The target is translation initiation factor 1 from Marseillevirus LCMAC202.

Target sequence: MNTLNFTAKNPFNPVNIDEDDQKTYKLHLHVQQRNARQRITTLTGLPNTYDFKTLLKDIKKRYCCSGFVADDLKATDNRFNKLLQFTGDQRNSIAKYLVAQKVAEQKDITIHGY

Starting nanobody, numbered sequentially along the chain: QVQLQESGGGLVQAGGSLRLSCAASAAIFRFSPTGWYRQAPGKERAAAAAALPNGTTYAADSVKGRFTISRDNAKNTVYLQMNSLKPEDTAVYYCAAWRFGRSGPAYWGQGTQVTVSS

This is the structural model for those sequences.
Amino acid sequence: MNTLNFTAKNPFNPVNIDEDDQKTYKLHLHVQQRNARQRITTLTGLPNTYDFKTLLKDIKKRYCCSGFVADDLKATDNRFNKLLQFTGDQRNSIAKYLVAQKVAEQKDITIHGY
Amino acid sequence: QVQLQESGGGLVQAGGSLRLSCAASAAIFRFSPTGWYRQAPGKERAAAAAALPNGTTYAADSVKGRFTISRDNAKNTVYLQMNSLKPEDTAVYYCAAWRFGRSGPAYWGQGTQVTVSS
């Protein structure tokens, strides 16, 4: 099968492109304690086709934090092999931002305690 | 509220050119893959070209080399430059955008008619 078809098989849509796969794709927000006084928030699950530079810049400006984009070394799916990391516990702020910017719906975002 | 709005369709002779525009809301433009679908009479809607937020572009084989997709960040607008038009390019052209968690486009424009006469 080598014919492109956006409605049936869409190589331009990197998100949830496998209708036969019963998996639910999720965005994940984790927090971890960097030291006694500092926390770090990590966002994973965005397709590697997103403009991570623009997303990073906008979040840093809106929430006055530092951050970077990195390869997710634990990723098993090449479509989702990037992560964003931010200073502070930005989990709720980033979740609200992603919904407000129409990147995702709340149901597609999992906020983890650890 | 209107999230995607097409313009630029019309009647053109074979061999001619048209430029379609899709004005998008800022949120959609910045973070969503955006593309063009077309539906010829009696046919299913099919993908023509797409632009990803990271700058990557794609075009269907039937239009490759003739259609070029581009983005204007200042105007939140995606363009489809259609050159060397053929009568088989006659279709309604739809701007479309994807969102996380969907297998197909989540947002559609109203469509703009392109008619190529011989």

All structures and binding changes here are computed predictions, not observations.

Problem. The binder's Pro33 (CDR1) grazes target Phe12, and its Pro53 (CDR2) grazes target Thr49, Tyr50 and Asp51. Does Pro33Arg + Pro53Asp reduce predicted binding?

Solution. Yes, sharply, and no reliable complex emerges. An aspartate may be repelled by target Asp51, though either substitution could be responsible. The starting design remains the incumbent, the best so far, on which each step builds.

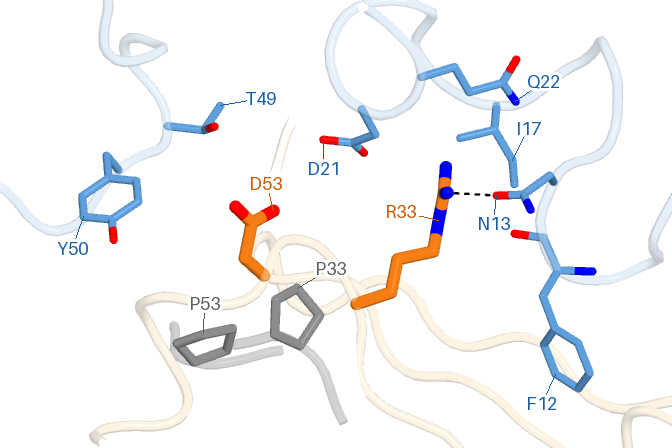
Pro33Arg + Pro53Asp near target Phe12, Thr49 and Tyr50, with old side chains gray, new ones orange and target residues blue. These views use one predicted model apiece and draw its polar contacts as dashes; the discussion ignores those that don't recur across predictions.

Problem. Phe31 (CDR1) rests against target Tyr50, Thr54, Leu55, Tyr97, Gln101 and Val103, while the binder's Gly101 (CDR3) has no lasting contact. Would Phe31Asn + Gly101Arg be considered affinity-maturing?

Solution. No, it erodes predicted affinity and leaves the pose uncertain. Polar asparagine probably suits this largely hydrophobic patch poorly, but the arginine may contribute.

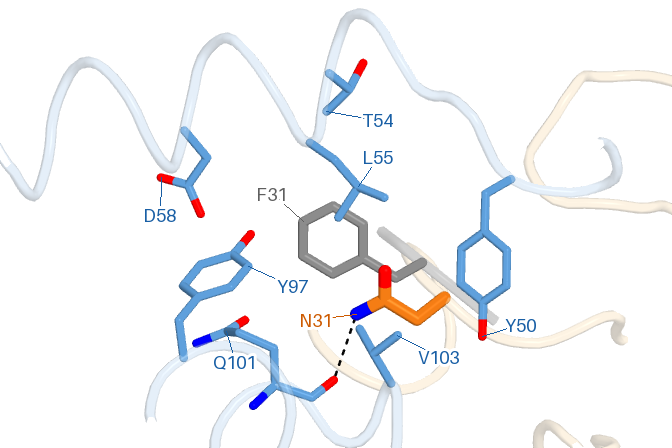
Phe31Asn beside target Tyr50, Leu55 and Val103.

Problem. Ala27 (CDR1) touches target Gln101. Phe100 (CDR3) lies among target Tyr25, Leu27, Pro47 and Ala104, with a backbone hydrogen bond to Val103. Is Ala27Leu + Phe100Pro harmful or helpful?

Solution. Harmful, the model suggests, with no dependable pose. Proline offers less packing surface and no backbone NH, a plausible cause that cannot be separated from the leucine.

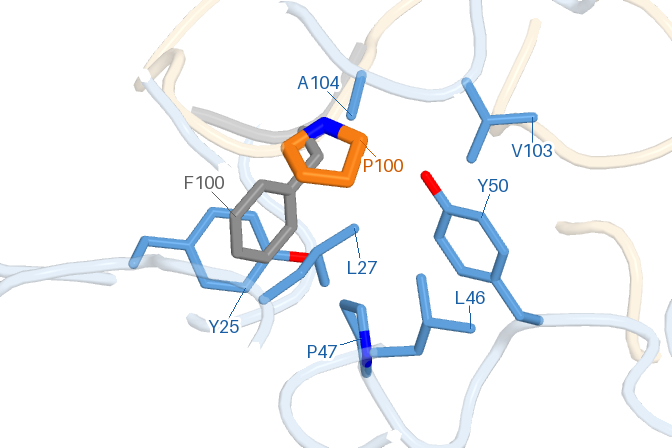
Phe100Pro among target Tyr25, Leu27 and Val103.

Problem. Arg99 (CDR3) contacts target Lys102 and forms a salt bridge with Glu105. For Arg99Pro, indicate the direction of any change in binding.

Solution. Downward: predicted binding deteriorates, and the binder cannot be placed with confidence. Proline removes the charge and may distort the loop beside the binder's Phe100.

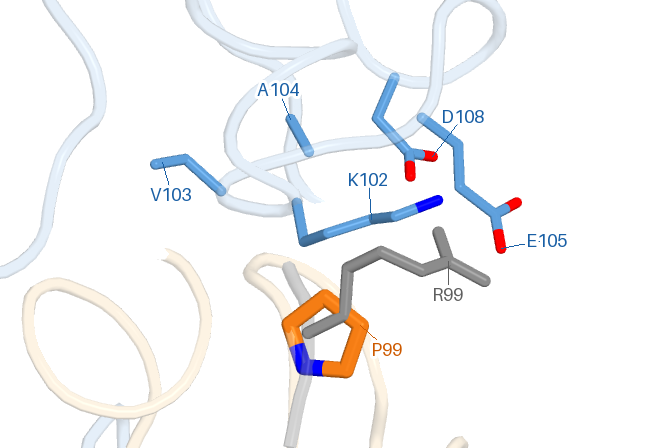
Arg99Pro near target Lys102 and Glu105.

Problem. Ser103 (CDR3) has a backbone hydrogen bond with target Asn13 and touches Glu19. Does Ser103Val reduce binding?

Solution. No, computed binding holds. Valine keeps the Glu19 contact without the hydrogen bond, which therefore seems dispensable. With no gain, the incumbent stays.

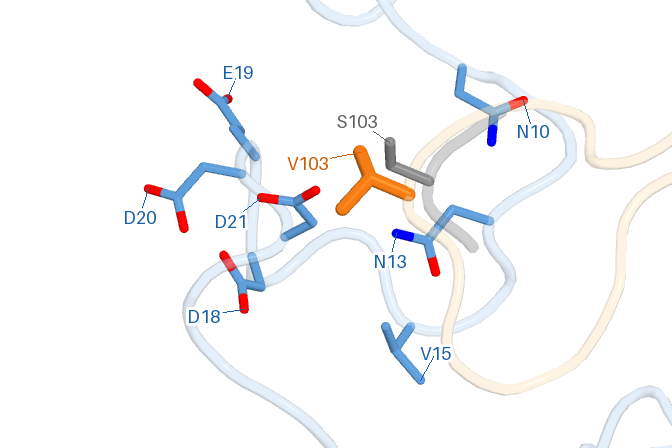
Ser103Val near target Asn13 and Glu19.

Problem. Pro33 brushes target Phe12, and Trp98 (CDR3) leans on target Asn13. Would Pro33Tyr + Trp98Leu mature affinity?

Solution. No, modelled affinity falls. Without a trustworthy pose, contacts cannot explain the loss.

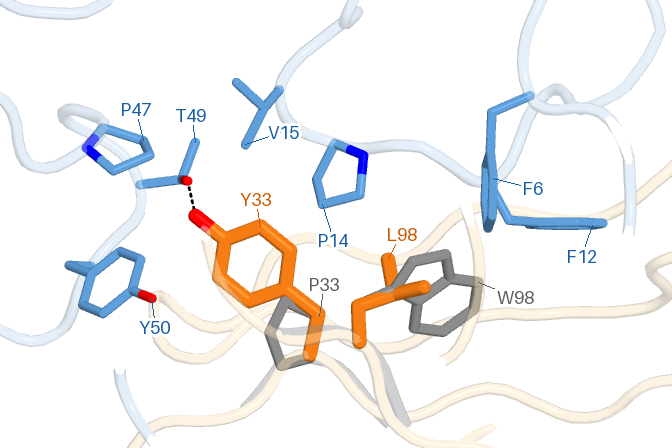
Pro33Tyr + Trp98Leu near target Phe12, Pro14 and Tyr50.

Problem. Pro53 skims target Thr49 to Asp51, while Ser103 meets target Asn13 and Glu19. Is Pro53Gly + Ser103Arg harmful or helpful?

Solution. Helpful, by prediction, and the pair enters the incumbent. Gly53 makes a backbone hydrogen bond with target Thr49, and the binder's Pro33 settles on target Tyr50. Arg103 lightly touches the acidic target stretch Asp18 to Asp20. Closer backbone approach and complementary charge could both help.

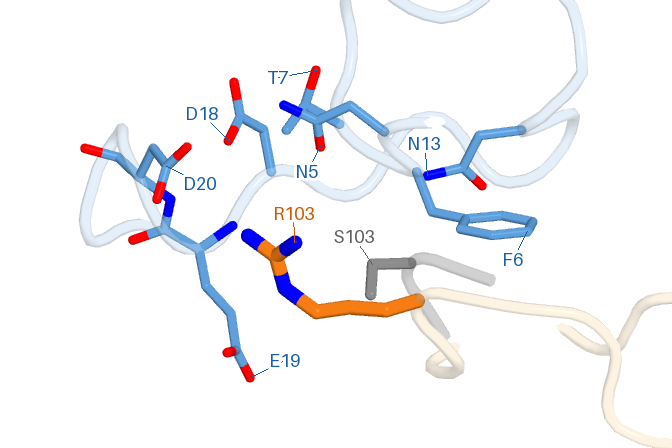
Ser103Arg near target Asp18, Glu19 and Asp20.

Problem. Phe31 now contacts target Thr54, Leu55, Tyr97, Gln101 and Val103, while Ala59 (CDR2) has no stable partner. Which way does Phe31Leu + Ala59Ile move binding?

Solution. Neither way, in the model, so the incumbent stands. In a shifted pose, Leu31 contacts target Tyr50, Thr54 and Leu55 and forms a backbone bond with Asp51, while Ile59 grazes target Asn5. This patch seems to accept another hydrophobic side chain.

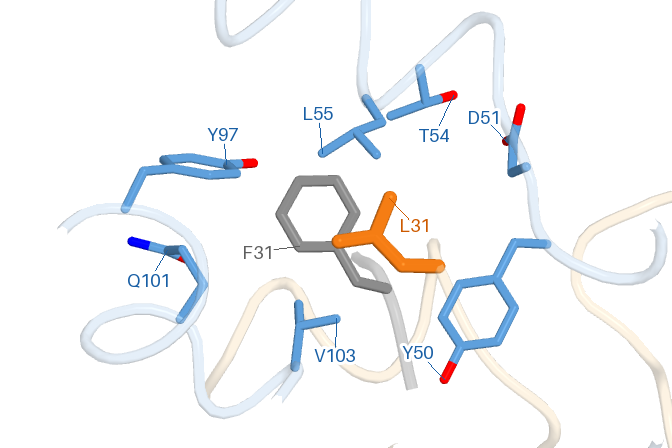
Phe31Leu beside target Tyr50, Thr54 and Leu55.

Problem. Arg30 (CDR1) pairs with target Asp58 but sits near the like-charged Arg62, and Arg99 pairs with target Glu105. Does Arg30Phe + Arg99Ala reduce binding?

Solution. No, predicted binding holds, though both salt bridges vanish. Phe30 rests on target Thr54, Ala99 makes only faint contacts, and Phe31 gains target Tyr50. New packing and relief from repulsion may offset the losses. Neither substitution is kept.

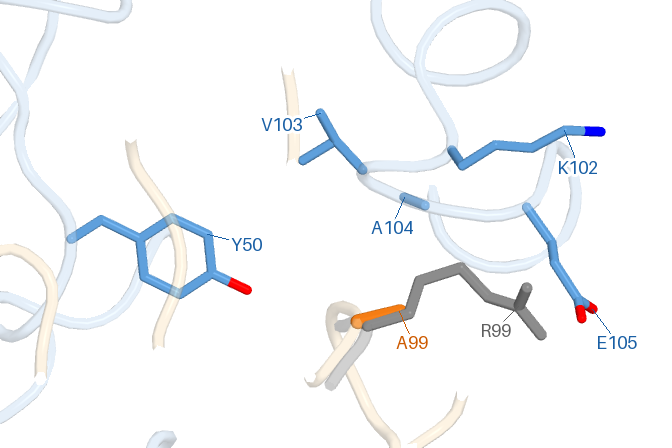
Arg99Ala near target Tyr50, Lys102 and Val103.

Problem. Tyr58 (CDR2) covers target Pro11 and Phe12. Phe100 spans target residues including Tyr25, Leu27, Pro47 and Ala104, with backbone bonds to Tyr50 and Val103. Would Tyr58Lys + Phe100Ile be considered affinity-maturing?

Solution. Yes, predicted affinity rises greatly, giving a new incumbent. The pose shifts, and Ile100 reaches target Leu46 and Leu98 while packing against Tyr25, Leu27, Tyr50, Val103 and Ala104. Its backbone bond to Val103 survives, and Lys58 retains only target Phe12. A branched aliphatic side chain may fit this hydrophobic pocket better than a flat ring, although its share of the gain is not isolated.

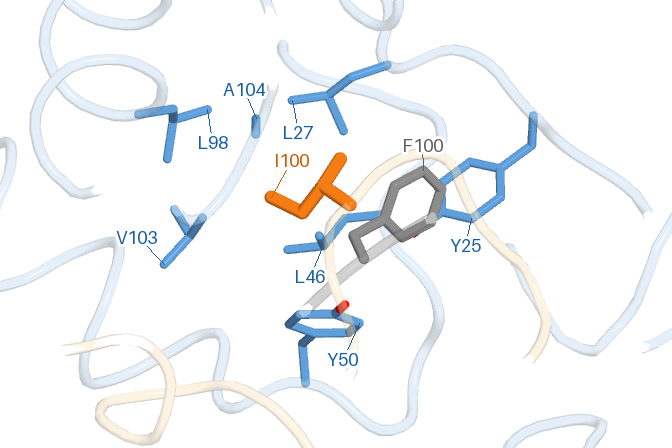
Phe100Ile among target Leu27, Leu46, Leu98 and Val103.

Problem. Arg30 touches target Thr54 and pairs with Asp58, while Gly101 now hydrogen-bonds through its backbone to target Tyr25. Is Arg30Phe + Gly101Leu harmful or helpful?

Solution. Very harmful, according to the model. Phe30 keeps only Thr54. Leu101 packs against target Tyr25, Leu27 and Phe80, among others, but the hydrogen bonds disappear and Ile100 loses target Leu98. Since Arg30Phe was tolerated in an earlier pair, the likelier cause is leucine displacing the loop.

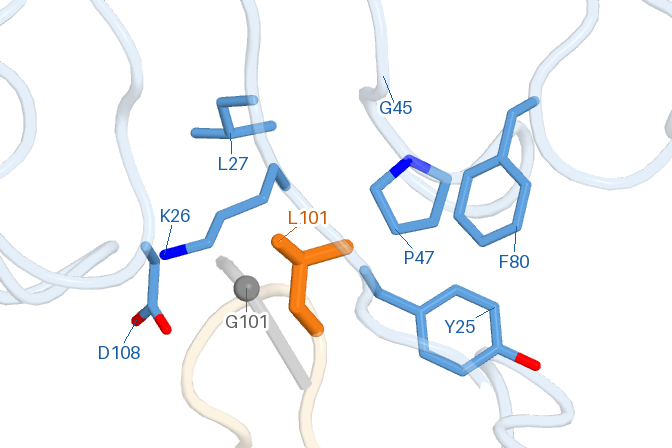
Gly101Leu near target Tyr25, Leu27 and Phe80.

Problem. Arg99 lies against target Ala104 and forms its salt bridge with Glu105. For Arg99Gln, indicate the direction of any change in binding.

Solution. Downward: computed binding deteriorates. Gln99 keeps Ala104 and bonds to the backbone of target Lys102, but the pose moves and Phe31 leaves target Tyr50 and Asp51. The salt bridge may matter more in this pose than when alanine was tolerated alongside Arg30Phe.

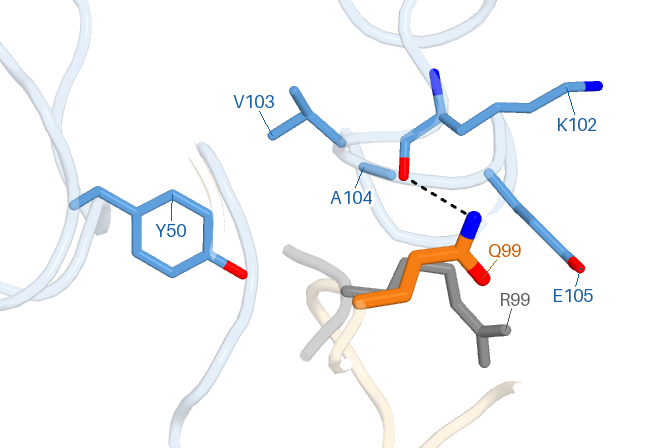
Arg99Gln near target Lys102, Ala104 and Glu105.

Problem. Arg30 and Arg99 pair with target Asp58 and Glu105, respectively. Does Arg30Phe + Arg99Gln reduce binding?

Solution. Yes, it reduces predicted binding. Phe30 only brushes target Asp51 and Thr54, and Gln99 again bonds to the target Lys102 backbone. Arg99Gln alone gives a similar loss, so the phenylalanine shows neither a rescue nor a clear extra cost.

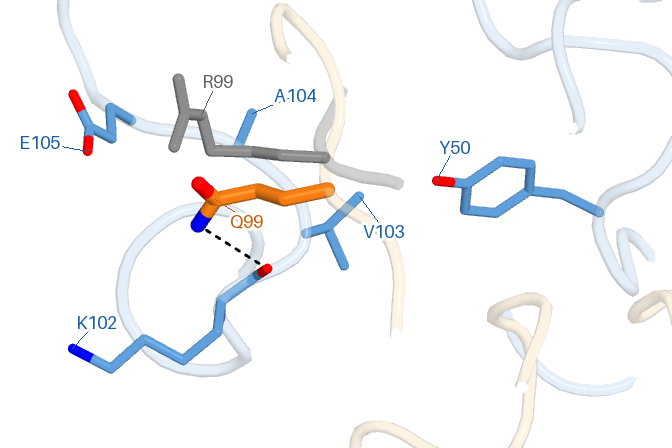
Arg99Gln beside target Lys102 and Glu105.

Problem. Ser32 (CDR1) sits against target Tyr50, and Arg99 against target Ala104 and Glu105. Would Ser32Leu + Arg99Gln mature affinity?

Solution. No, it erodes expected affinity. Both new side chains contact target Val103, the salt bridge is gone, and Phe31 loses its backbone bond to target Asp51. The glutamine could account for the decline by itself.

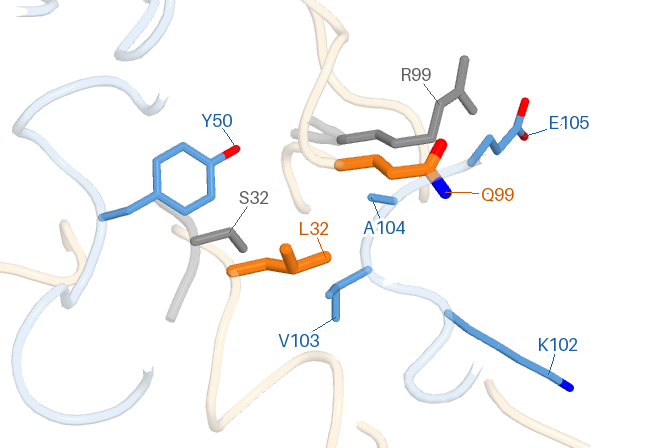
Ser32Leu + Arg99Gln near target Tyr50, Val103 and Glu105.

Problem. Ser32 touches target Tyr50, and Trp98 now touches target Ile17. Is Ser32Tyr + Trp98Phe harmful or helpful?

Solution. Severely harmful, by prediction. Tyr32 bonds to the backbone of target Lys102 and Val103, Phe98 moves to target Pro14, and Phe31 separates from target Asp51. Bulk at position 32 may push CDR1 out of place, though the smaller ring at 98 could share the blame.

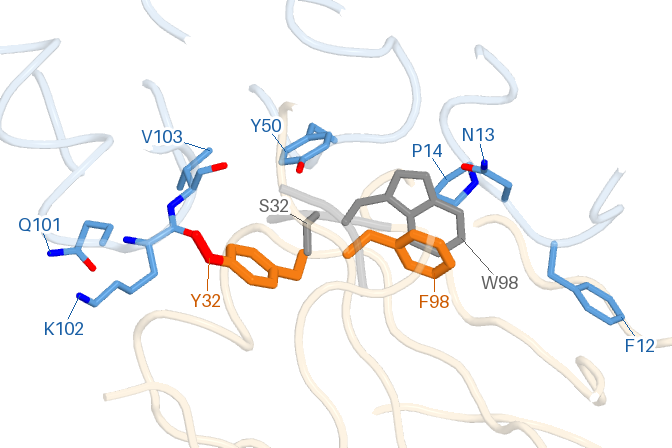
Ser32Tyr + Trp98Phe near target Pro14, Lys102 and Val103.

Problem. Gly53 makes a backbone hydrogen bond with target Thr49. Which way does Gly53Ala move binding?

Solution. Steeply downward, in the model. Alanine keeps that bond and adds contact with target Tyr50 and Asp51, but the pose shifts and both Phe31 and Ile100 lose target Leu98. Even a methyl group seems enough to unseat the hydrophobic anchors.

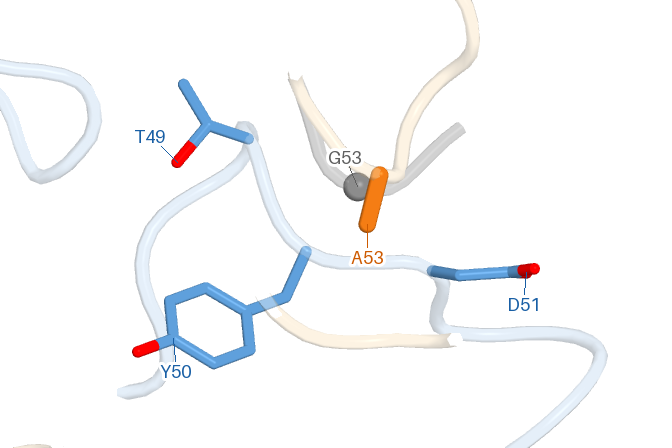
Gly53Ala beside target Thr49, Tyr50 and Asp51.

Problem. Pro33 rests on target Tyr50, and Gly101 is hydrogen-bonded to target Tyr25. Does Pro33Phe + Gly101Arg reduce binding?

Solution. Yes, predicted binding drops heavily. Phe33 contacts target Pro14, Thr49 and Tyr50, while Arg101 pairs with target Asp108 and bonds to the Gln22 and Tyr25 backbones. However, the binder shifts and Phe31 loses target Asp51. Either larger side chain may disturb a close fit.

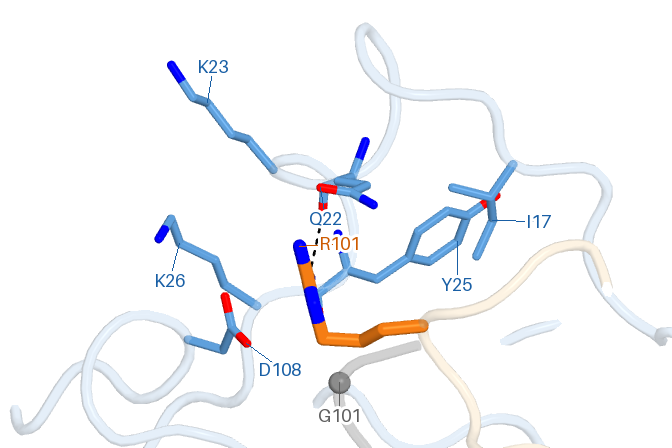
Gly101Arg near target Gln22, Tyr25 and Asp108, with the old binder overlaid on the new pose.

Problem. Ala50 (CDR2) lies against target Phe12. Would Ala50Glu be considered affinity-maturing?

Solution. Yes, it matures predicted affinity and joins the incumbent. Glu50 has no persistent target contact, and Lys58 also leaves target Phe12. In the shifted pose, Arg103 forms a salt bridge with target Asp20, despite the nearby positive Lys23. The benefit appears indirect, and the glutamate's own contacts do not explain it.

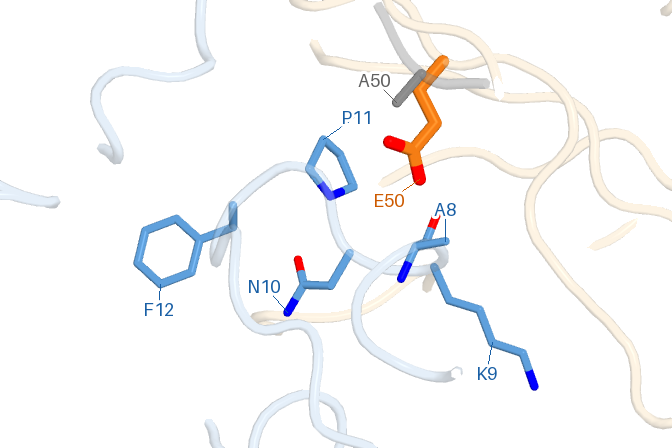
Ala50Glu near target Asn10, Pro11 and Phe12.

The best design overall carries Ala50Glu + Pro53Gly + Tyr58Lys + Phe100Ile + Ser103Arg. It has a confidently modelled interface and is predicted to bind far better than the start.

Final sequence: QVQLQESGGGLVQAGGSLRLSCAASAAIFRFSPTGWYRQAPGKERAAAAEALGNGTTKAADSVKGRFTISRDNAKNTVYLQMNSLKPEDTAVYYCAAWRIGRRGPAYWGQGTQVTVSS

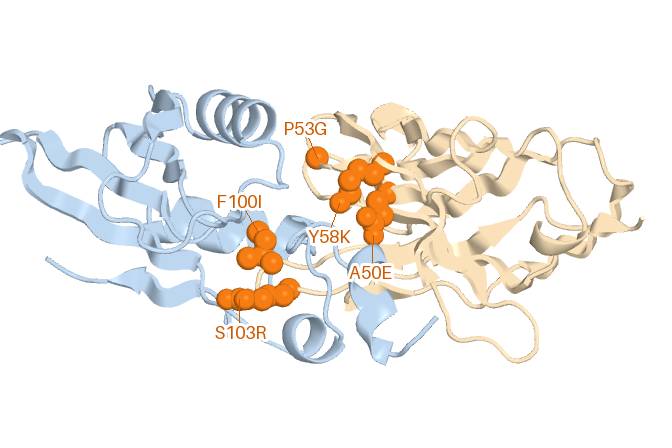
The final complex, with the target pale blue, the binder pale orange and side chains that differ from the start as orange spheres.

The predictions favor two hydrophobic anchors on the binder. Ile100 fills the target pocket around Leu27, Leu46, Leu98 and Val103, and Phe31 covers target Tyr50, Thr54 and Leu55, where leucine also seems tolerable. Around them, glycines at binder positions 53 and 101 allow backbone bonds to target Thr49 and Tyr25, and compact Ser32 and Pro33 sit against target Tyr50.

At the rim, binder arginines 30, 99 and 103 meet target Asp58, Glu105 and Asp20, with the clearest support for Arg99. Glutamate at binder position 50 is favored even though it gives up target Phe12.

The predictions argue against proline or glutamine at binder position 99 and even a methyl group at 53. Less certainly, because the substitutions came in pairs, they disfavor a polar residue at 31, proline at 100, replacing Trp98, and bulk at 32, 33 or 101. Extra contacts appear to be worth little when they displace the anchors.